The binder covers a surface of strands and adjoining loops on a DUF6265 domain-containing protein from Pseudomonadota, where aromatic and aliphatic side chains lie among charged ones. All structures and outcomes described here are computational predictions, and none comes from an experiment.

Target sequence: MRLRIVVTGLWLLLGPAGASAAGEPVAVLRLEPGAASPPAQIADLAWLAGRWVGEGFGGTAEDVIAPAAGGQMMGMFRHSRADGTVNFYEFYVFAEHGGSLTQRLKHFSLPLAGWEEKDEFVAFPLVAIEARAAYFDGLSYVLGDDGGLTVAVRVAEDQVARFRYRRAD

Starting minibinder, 67 residues: DDERRFKYLFLAALLMIADGDDAEKLKKIFLSMDDDEFEALLKKFNDSGLSLEEFFKEFLKEYDKKQ

Predicted starting complex, target first:
């Protein structure tokens, strides 16, 4: 029996027998042109703070998100290859903006060589927020009842990369 | 616009499925690519009907032939 790994990040293919691990795929939303982000504050994201680790894409993915300070939550993403070498990483900030929230991020190669220009960034304004879920334009964070975090990001018009994380110490 | 944003996100996705040698090639290619070149590449990808992984393998095969 061959185990196949798909681009969508289904790295938990061997879940418990008889348990329904197949919930609805985490939605990835769009903020309609001209629409305003809903009211929100940084405290609404407190559940995201922590270190999150998952396996996928032939390696390890990791998000580390700091607790709120100054209306912001800073974070990083790191992908490591199977041999333990770092592939690339991101630095990002969730911030209060216009009475709502946005995430802004930059990508880096080693040694801290940014991809975006000095004043350029990728931005994800908030579309919807719930007690354990935050939906930004093209980027979703959903905390499941089992304590796992799903992160889904639109990387092209019809392409979504999905990560399943466990909280780590 | 949205195309520029997708270039970086698209490259990040490719780097996660590429080996180290291919990752270095992909970074060199994509980070020197202008908006028109990326639009053309995205159109080729969308028209191909290939998965991201399949498209990337074919793309690099053609790049290697030009070396």
């Amino acid at each position: 029996m061959r185990l196949r790994i798909v681009v969508t990040g289904l790295w938990l293919l061997l879940g418990p027998a008889g348990a329904s691990a197949a919930g609805e795929p985490v939605a990835v939303l769009r903020l309609e042109p001209g629409a305003a982000s809903p009211p929100a504050q940084i405290a609404d994201l407190a559940w995201l703070a922590g270190r999150w680790v998952g396996e996928g894409f032939g390696g390890t993915a990791e998000d580390v998100i700091a607790p709120a300070a100054g209306g912001q939550m800073m974070g990083m993403f790191r992908h490591s290859r199977a041999d333990g070498t770092v592939n690339f990483y991101e630095f990002y900030v969730f911030a209060e903006h216009g009475g709502s929230l946005t995430q802004r991020l930059k990508h880096f190669s080693l040694p801290l060589a940014g991809w975006e220009e000095k004043d350029e960034f990728v931005a994800f304004p908030l579309v919807a927020i719930e007690a354990r879920a935050a939906y930004f334009d093209g980027l979703s964070y959903v905390l499941g009842d089992d304590g796992g975090l799903t992160v889904a990001v639109r990387v092209a018009e019809d392409q979504v990369a999905r990560f399943r994380y466990r909280r780590a110490d | 616009d949205d195309e520029r944003r997708f270039k970086y996100l698209f490259l990040a996705a490719l780097l996660m499925i590429a080996d180290g040698d291919d990752a270095e090639k992909l970074k060199k290619i994509f980070l020197s690519m202008d908006d028109d070149e990326f639009e053309a590449l995205l159109k080729k990808f969308n028209d191909s009907g290939l998965s991201l992984e399949e498209f990337f393998k074919e793309f690099l095969k053609e790049y290697d032939k030009k070396q």

Helix 1 supplies most of the starting interface. Binder Y8, L11, A12 and L15 gather around target W115, binder L9 rests on target V122, F124 and V155, and binder M16 meets target F57, H79, F88 and F163. Each round applies script-chosen mutations to the parent sequence, the best binder up to that point.

## Round 1

L9W, L11N and L15Y together are predicted to diminish binding sharply. The parent's leucines cover hydrophobic target residues, including F124, F88 and W115, whereas the variant cannot be placed reliably. Bulkier rings may crowd this surface, and asparagine offers less nonpolar contact, but the effects cannot be separated.

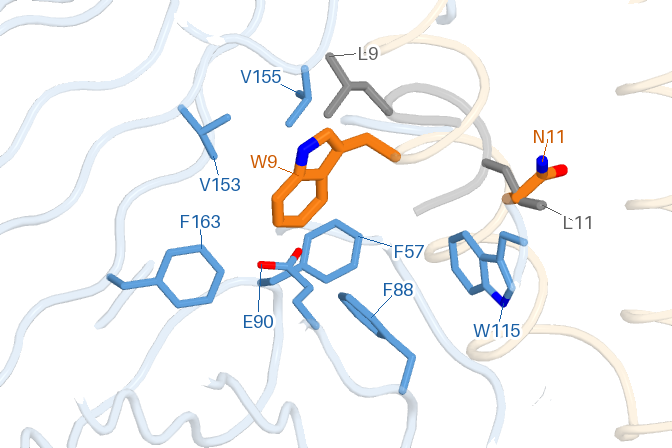
L9W and L11N with target F88, W115 and V155, with old side chains in gray, new ones in orange and target residues in blue. Each close-up shows one of several predicted models, with close polar atoms joined by dashes; the text counts only contacts that most of the models share.

## Round 2

The variant carrying R5I, L11H and E53M ranks far lower. In the parent, R5 lies against target V122 and hydrogen-bonds to the target A123 backbone, L11 touches target W115, and E53 has no stable partner. No dependable pose emerges, possibly because isoleucine lacks a side-chain donor and histidine makes position 11 more polar.

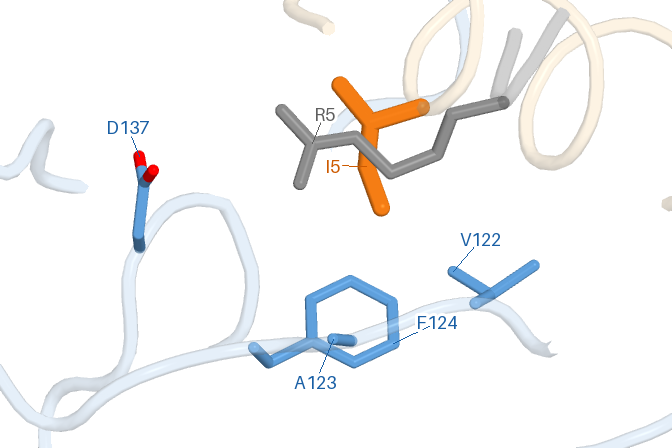
R5I, overlaid on the parent's pose, with target V122, A123, F124 and D137.

## Round 3

L11M, A13M and L31A leave predicted binding essentially unchanged. M11 retains target W115, M13 extends from target V155 to F57 and A161, and A31 loses target W115. Gains and losses may offset each other, and the parent sequence stays.

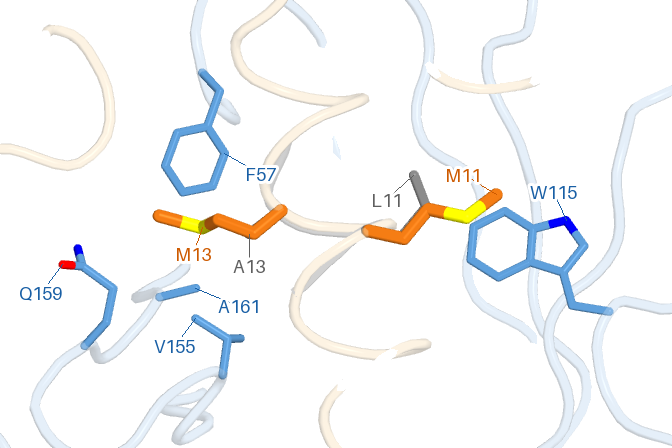
A13M and L11M with target F57, W115, V155 and A161.

## Round 4

Y8S, L9A and F45H are expected to reduce affinity greatly. The parent's Y8 packs against target W115 and hydrogen-bonds to target E120, L9 covers hydrophobic strand residues, and F45 in helix 3 meets target Q159. The variant's placement is uncertain, but shortening two neighboring side chains plausibly removes much of the packing.

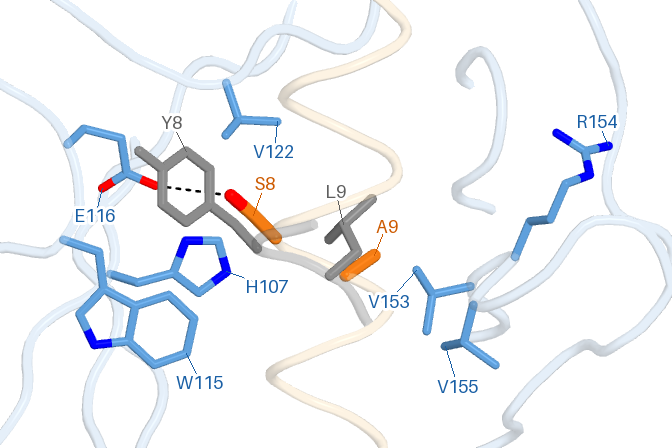
Y8S and L9A with target W115, E116, V122 and V155.

## Round 5

With F6W, F10D and A12H, the design is predicted to bind much more weakly. Both parent phenylalanines contact target A156, while A12 sits against target F88 and W115. No reliable pose is found, so an unfavorable charge at position 10 and crowding at position 12 remain conjectures.

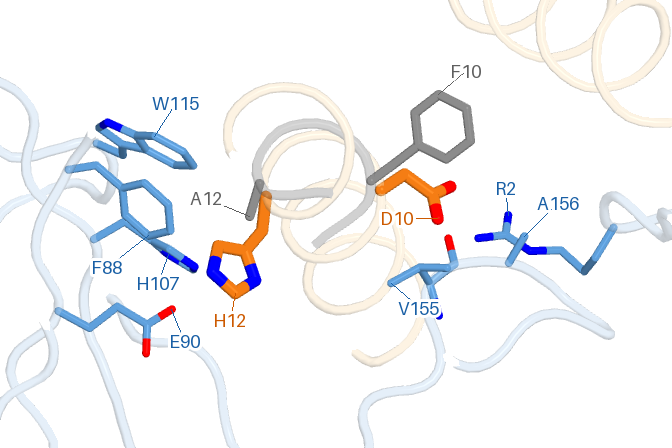
A12H and F10D with target F88, W115 and A156.

## Round 6

M16E with L52K ranks lower. Of the methionine's partners, glutamate keeps target F57 and loses H79, F88 and F163, while K52 in helix 4 only grazes target Q159. A likely cost is stripping water from a carboxylate in this largely aromatic patch.

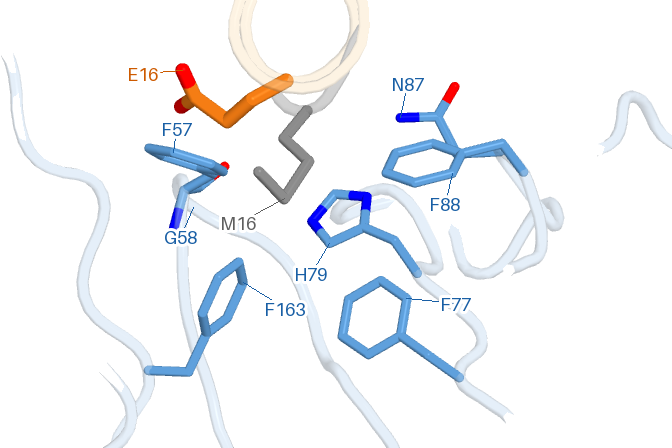
M16E with target F57, H79, F88 and F163.

## Round 7

R5K, I17L and G20P are predicted to boost binding, and all three enter the parent sequence. K5 preserves the arginine's contacts, adding packing against target F124 and a hydrogen bond to the target D137 backbone. L17 and P20 settle against target F57 and R81, respectively, which their predecessors only brush. Any of these closer contacts could contribute.

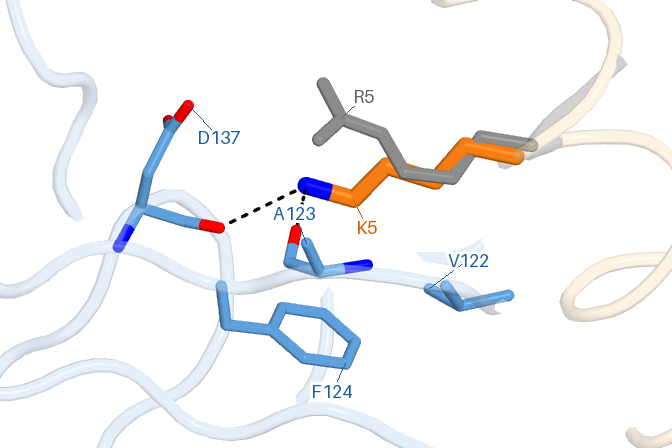
R5K with target V122, A123, F124 and D137.

## Round 8

The K27E and N46K variant ranks about level with the parent sequence and is not retained. E27 in helix 2 turns a marginal contact with target S109 into a hydrogen bond, without evident benefit. Neither residue at binder position 46 engages the target consistently.

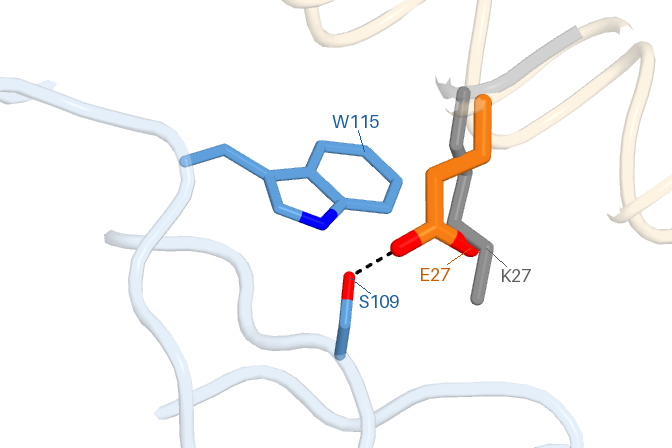
K27E with target S109 and W115.

## Round 9

L15V, M16A and K44Q are expected to enhance affinity and are carried forward. V15 keeps target W115 and the backbone hydrogen bond to target N87 but leaves target F88. A16 retains only target F57, and position 44 remains unengaged.

The binder shifts, bringing A13 onto target F57 and K27 onto target S109 and W115, while R4 loses target E120. Smaller side chains may let the helices seat better. Since alanine sheds the same contacts as glutamate in round 6, charge is a likelier explanation for that earlier result than lost packing.

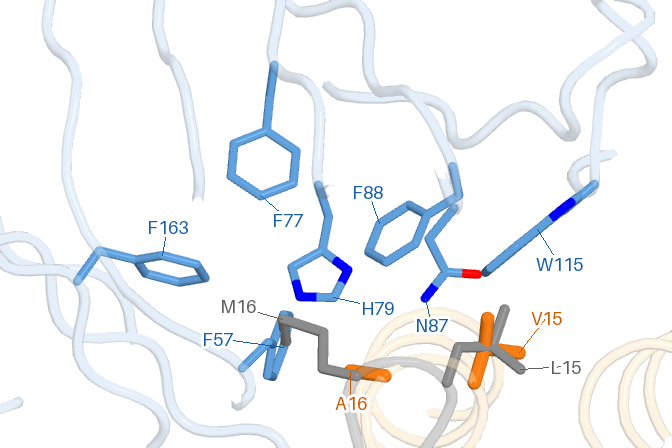
M16A and L15V with target F57, H79, N87, F88 and W115.

## Round 10

The combination of A12R, A13L and L17F is far inferior by the score. R12 adds a salt bridge to target E90, and both L13 and F17 reach target L10. However, the binder moves, separating its L9 from target V122 and its F10 from target A156. The added bulk may lever helix 1 out of a better position.

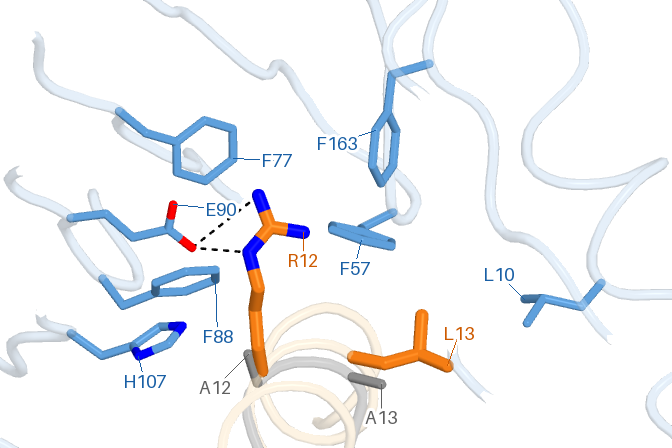
A12R and A13L with target L10, F57, F88 and E90.

## Round 11

A13S and P20M yield a design predicted to bind more weakly. In a shifted pose, S13 keeps target V155 but loses target F57, while M20 contacts target R81 as proline does. A hydroxyl may suit the hydrophobic patch poorly, or proline's rigidity may matter.

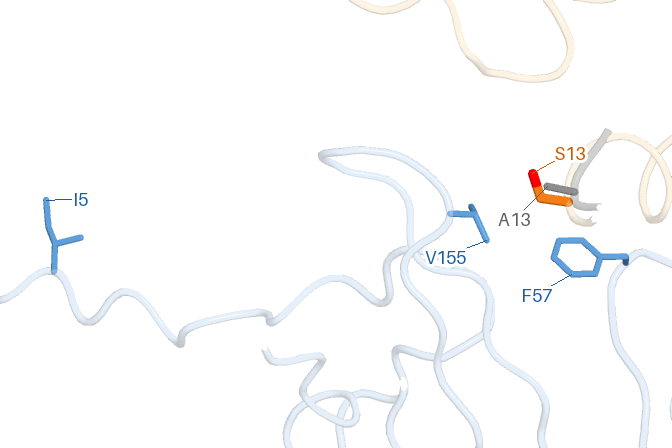
A13S with target I5, F57 and V155.

## Round 12

E3T and F6E have little effect on expected affinity, so the parent sequence stands. Position 3 gives up its current packing against target F121 and its backbone hydrogen bond with target A123, and position 6 leaves target A156. Binder R4 regains its salt bridge with target E120, perhaps compensating.

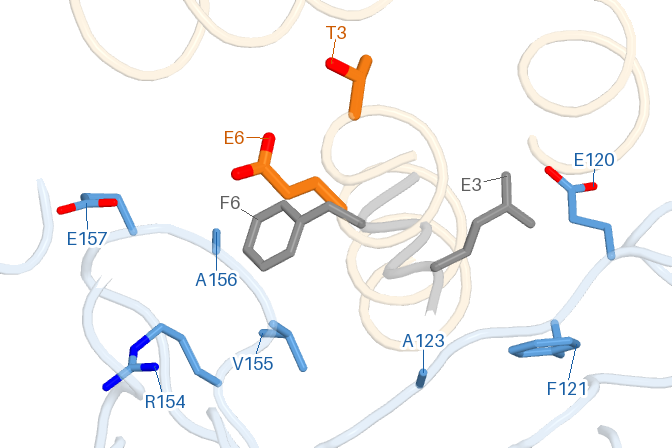
F6E and E3T with target E120, F121, A123 and A156.

## Round 13

Y8K with A13S is predicted to diminish binding substantially. K8 touches target W115 and forms a salt bridge with target E120, but lacks the tyrosine's packing against target E116, E120 and V122. S13 keeps the alanine's partners here. Charge pairing appears a poor substitute for the ring, although serine may share the cost.

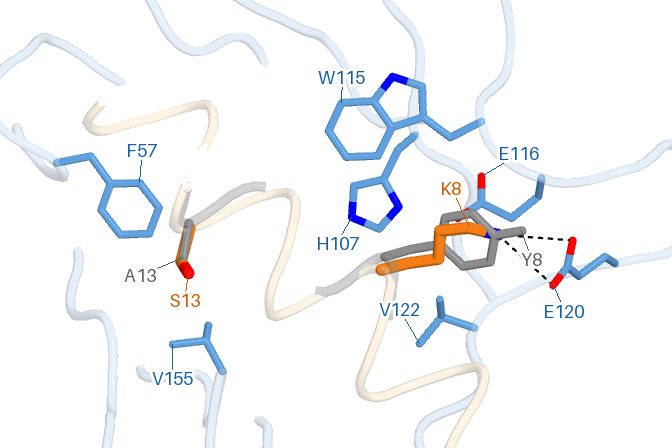
Y8K and A13S with target F57, W115, E120 and V122.

## Round 14

Together, E3I, L9S and P20D rank far lower. S9 only skims target V122 and F124, which leucine covers, and I3 disengages. The repositioned binder gains salt bridges from D20 to target R81 and from R4 to target E120. These apparently cannot offset the losses, of which hydrophobic packing at position 9 is probably the largest.

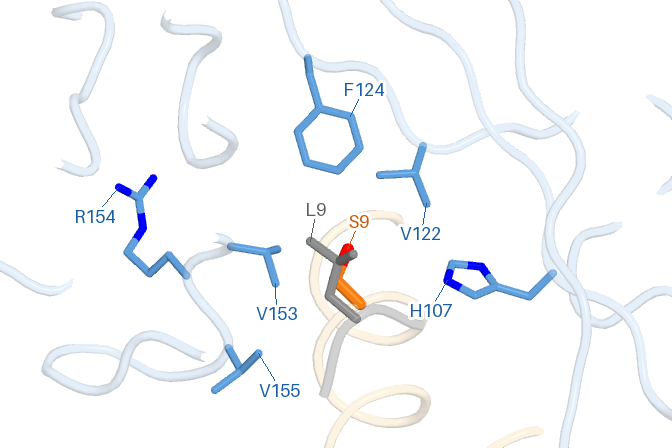
L9S with target H107, V122 and F124.

## Round 15

The E3I and F6D variant is superior by the score and becomes the parent sequence. Neither new residue holds a stable contact, so their predecessors' interactions with target F121, A123 and A156 disappear, while binder R4 recovers its salt bridge to target E120. Round 12 makes a similar exchange without benefit, so the contacts do not explain this gain.

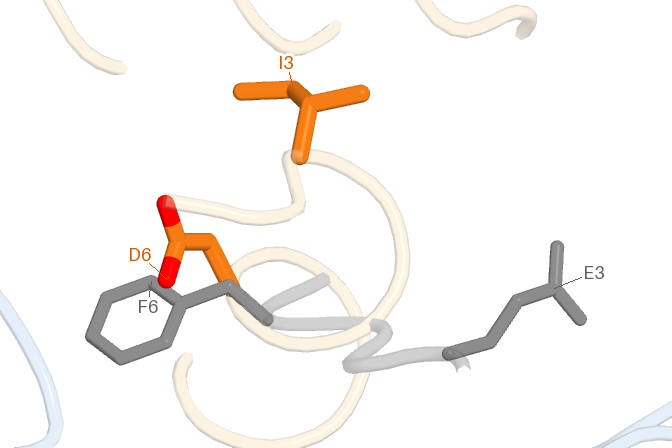
E3I and F6D, with the old binder overlaid on the new pose and no target residue near enough to draw.

## Round 16

A23Q, K27E and N46K are expected to reduce affinity markedly. Q23 hydrogen-bonds to target R81 and N87, and K46 pairs with target E157. Yet the pose changes, position 27 loses target W115, and V15 loses its backbone hydrogen bond to target N87. The new polar contacts may come at the expense of the overall fit.

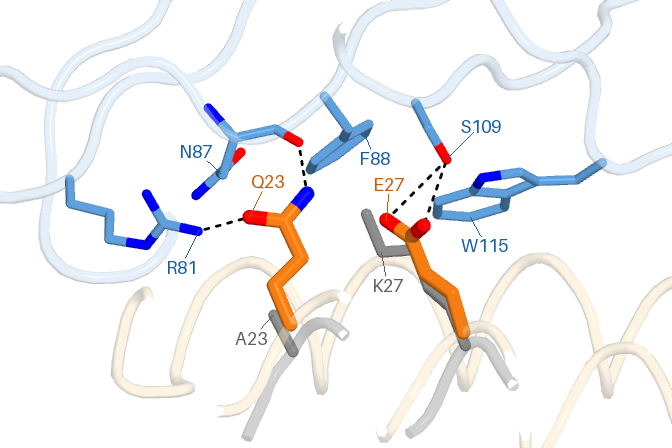
K27E and A23Q with target R81, N87, S109 and W115.

## Round 17

Combining A23Q, D34N and N46K gives a design predicted to bind far more weakly. Where alanine scarcely reaches target R81, Q23 again hydrogen-bonds to it and to target N87. K46 rests against target E157, and loop position 34 stays unengaged. No lost contact accounts for the drop.

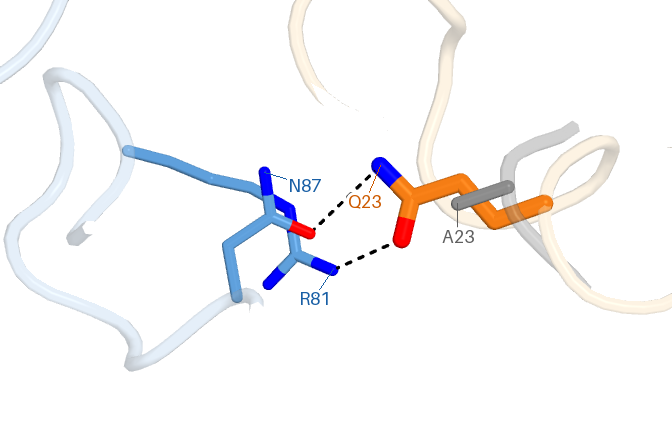
A23Q with target R81 and N87.

## Round 18

D21E, A23Q and K66Q rank far below the parent sequence. The binder shifts and Q23 bonds to the same target pair, while positions 21 and 66 have no lasting contacts before or after. Although never tested alone, A23Q is common to three large declines, suggesting that its bulk or desolvation outweighs its hydrogen bonds.

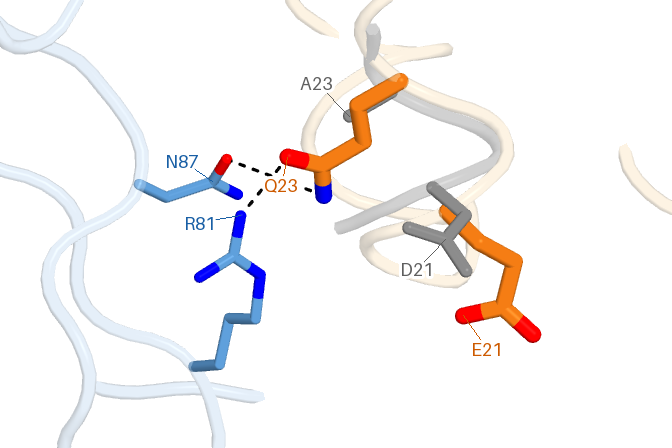
A23Q and D21E with target R81 and N87.

## Round 19

Predicted binding is about the same with I29A, S32K and K66Q, and the parent sequence is kept. The pose moves, but none of these positions engages the target steadily in either design. Tolerance of K66Q here further implicates A23Q in round 18.

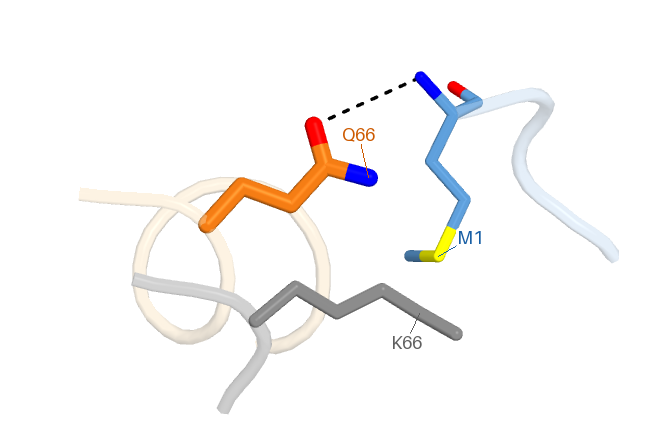
K66Q with target M1.

## Final design and target preferences

The best design comes from round 15 and ranks far higher than the start, with a confidently predicted interface. It carries E3I, R5K, F6D, L15V, M16A, I17L, G20P and K44Q.

Final sequence: DDIRKDKYLFLAALVALADPDDAEKLKKIFLSMDDDEFEALLKQFNDSGLSLEEFFKEFLKEYDKKQ

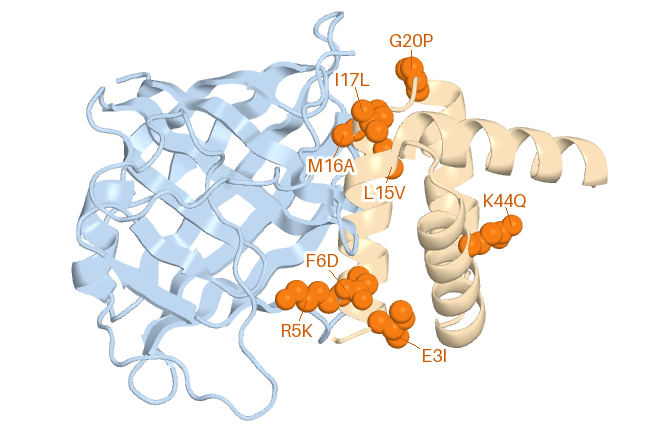
The final complex, with the target in pale blue, the binder in pale orange and side chains that differ from the start as orange spheres.

The predictions favor a closely seated helix with a hydrophobic face, although grouped mutations make each positional preference an inference. At its center are an aromatic Y8 against target W115 and E120, a leucine at position 9 against target F124, and a nonpolar residue at position 11 beside target W115. Compact A12, A13, V15 and A16 suit the patch around target F57 and F88, though position 13 accepts methionine in the starting background.

Around this core, the favored binder pairs R4 with target E120, K5 with target A123 and D137, P20 with target R81, and K27 with target S109 and W115. Position 6 need not be aromatic. The predictions argue against removing the ring at position 8, placing polar side chains at 9, 11 or 13, enlarging 12, or introducing glutamate at 16 or glutamine at 23. They generally favor preserving the hydrophobic fit over adding hydrogen bonds or salt bridges.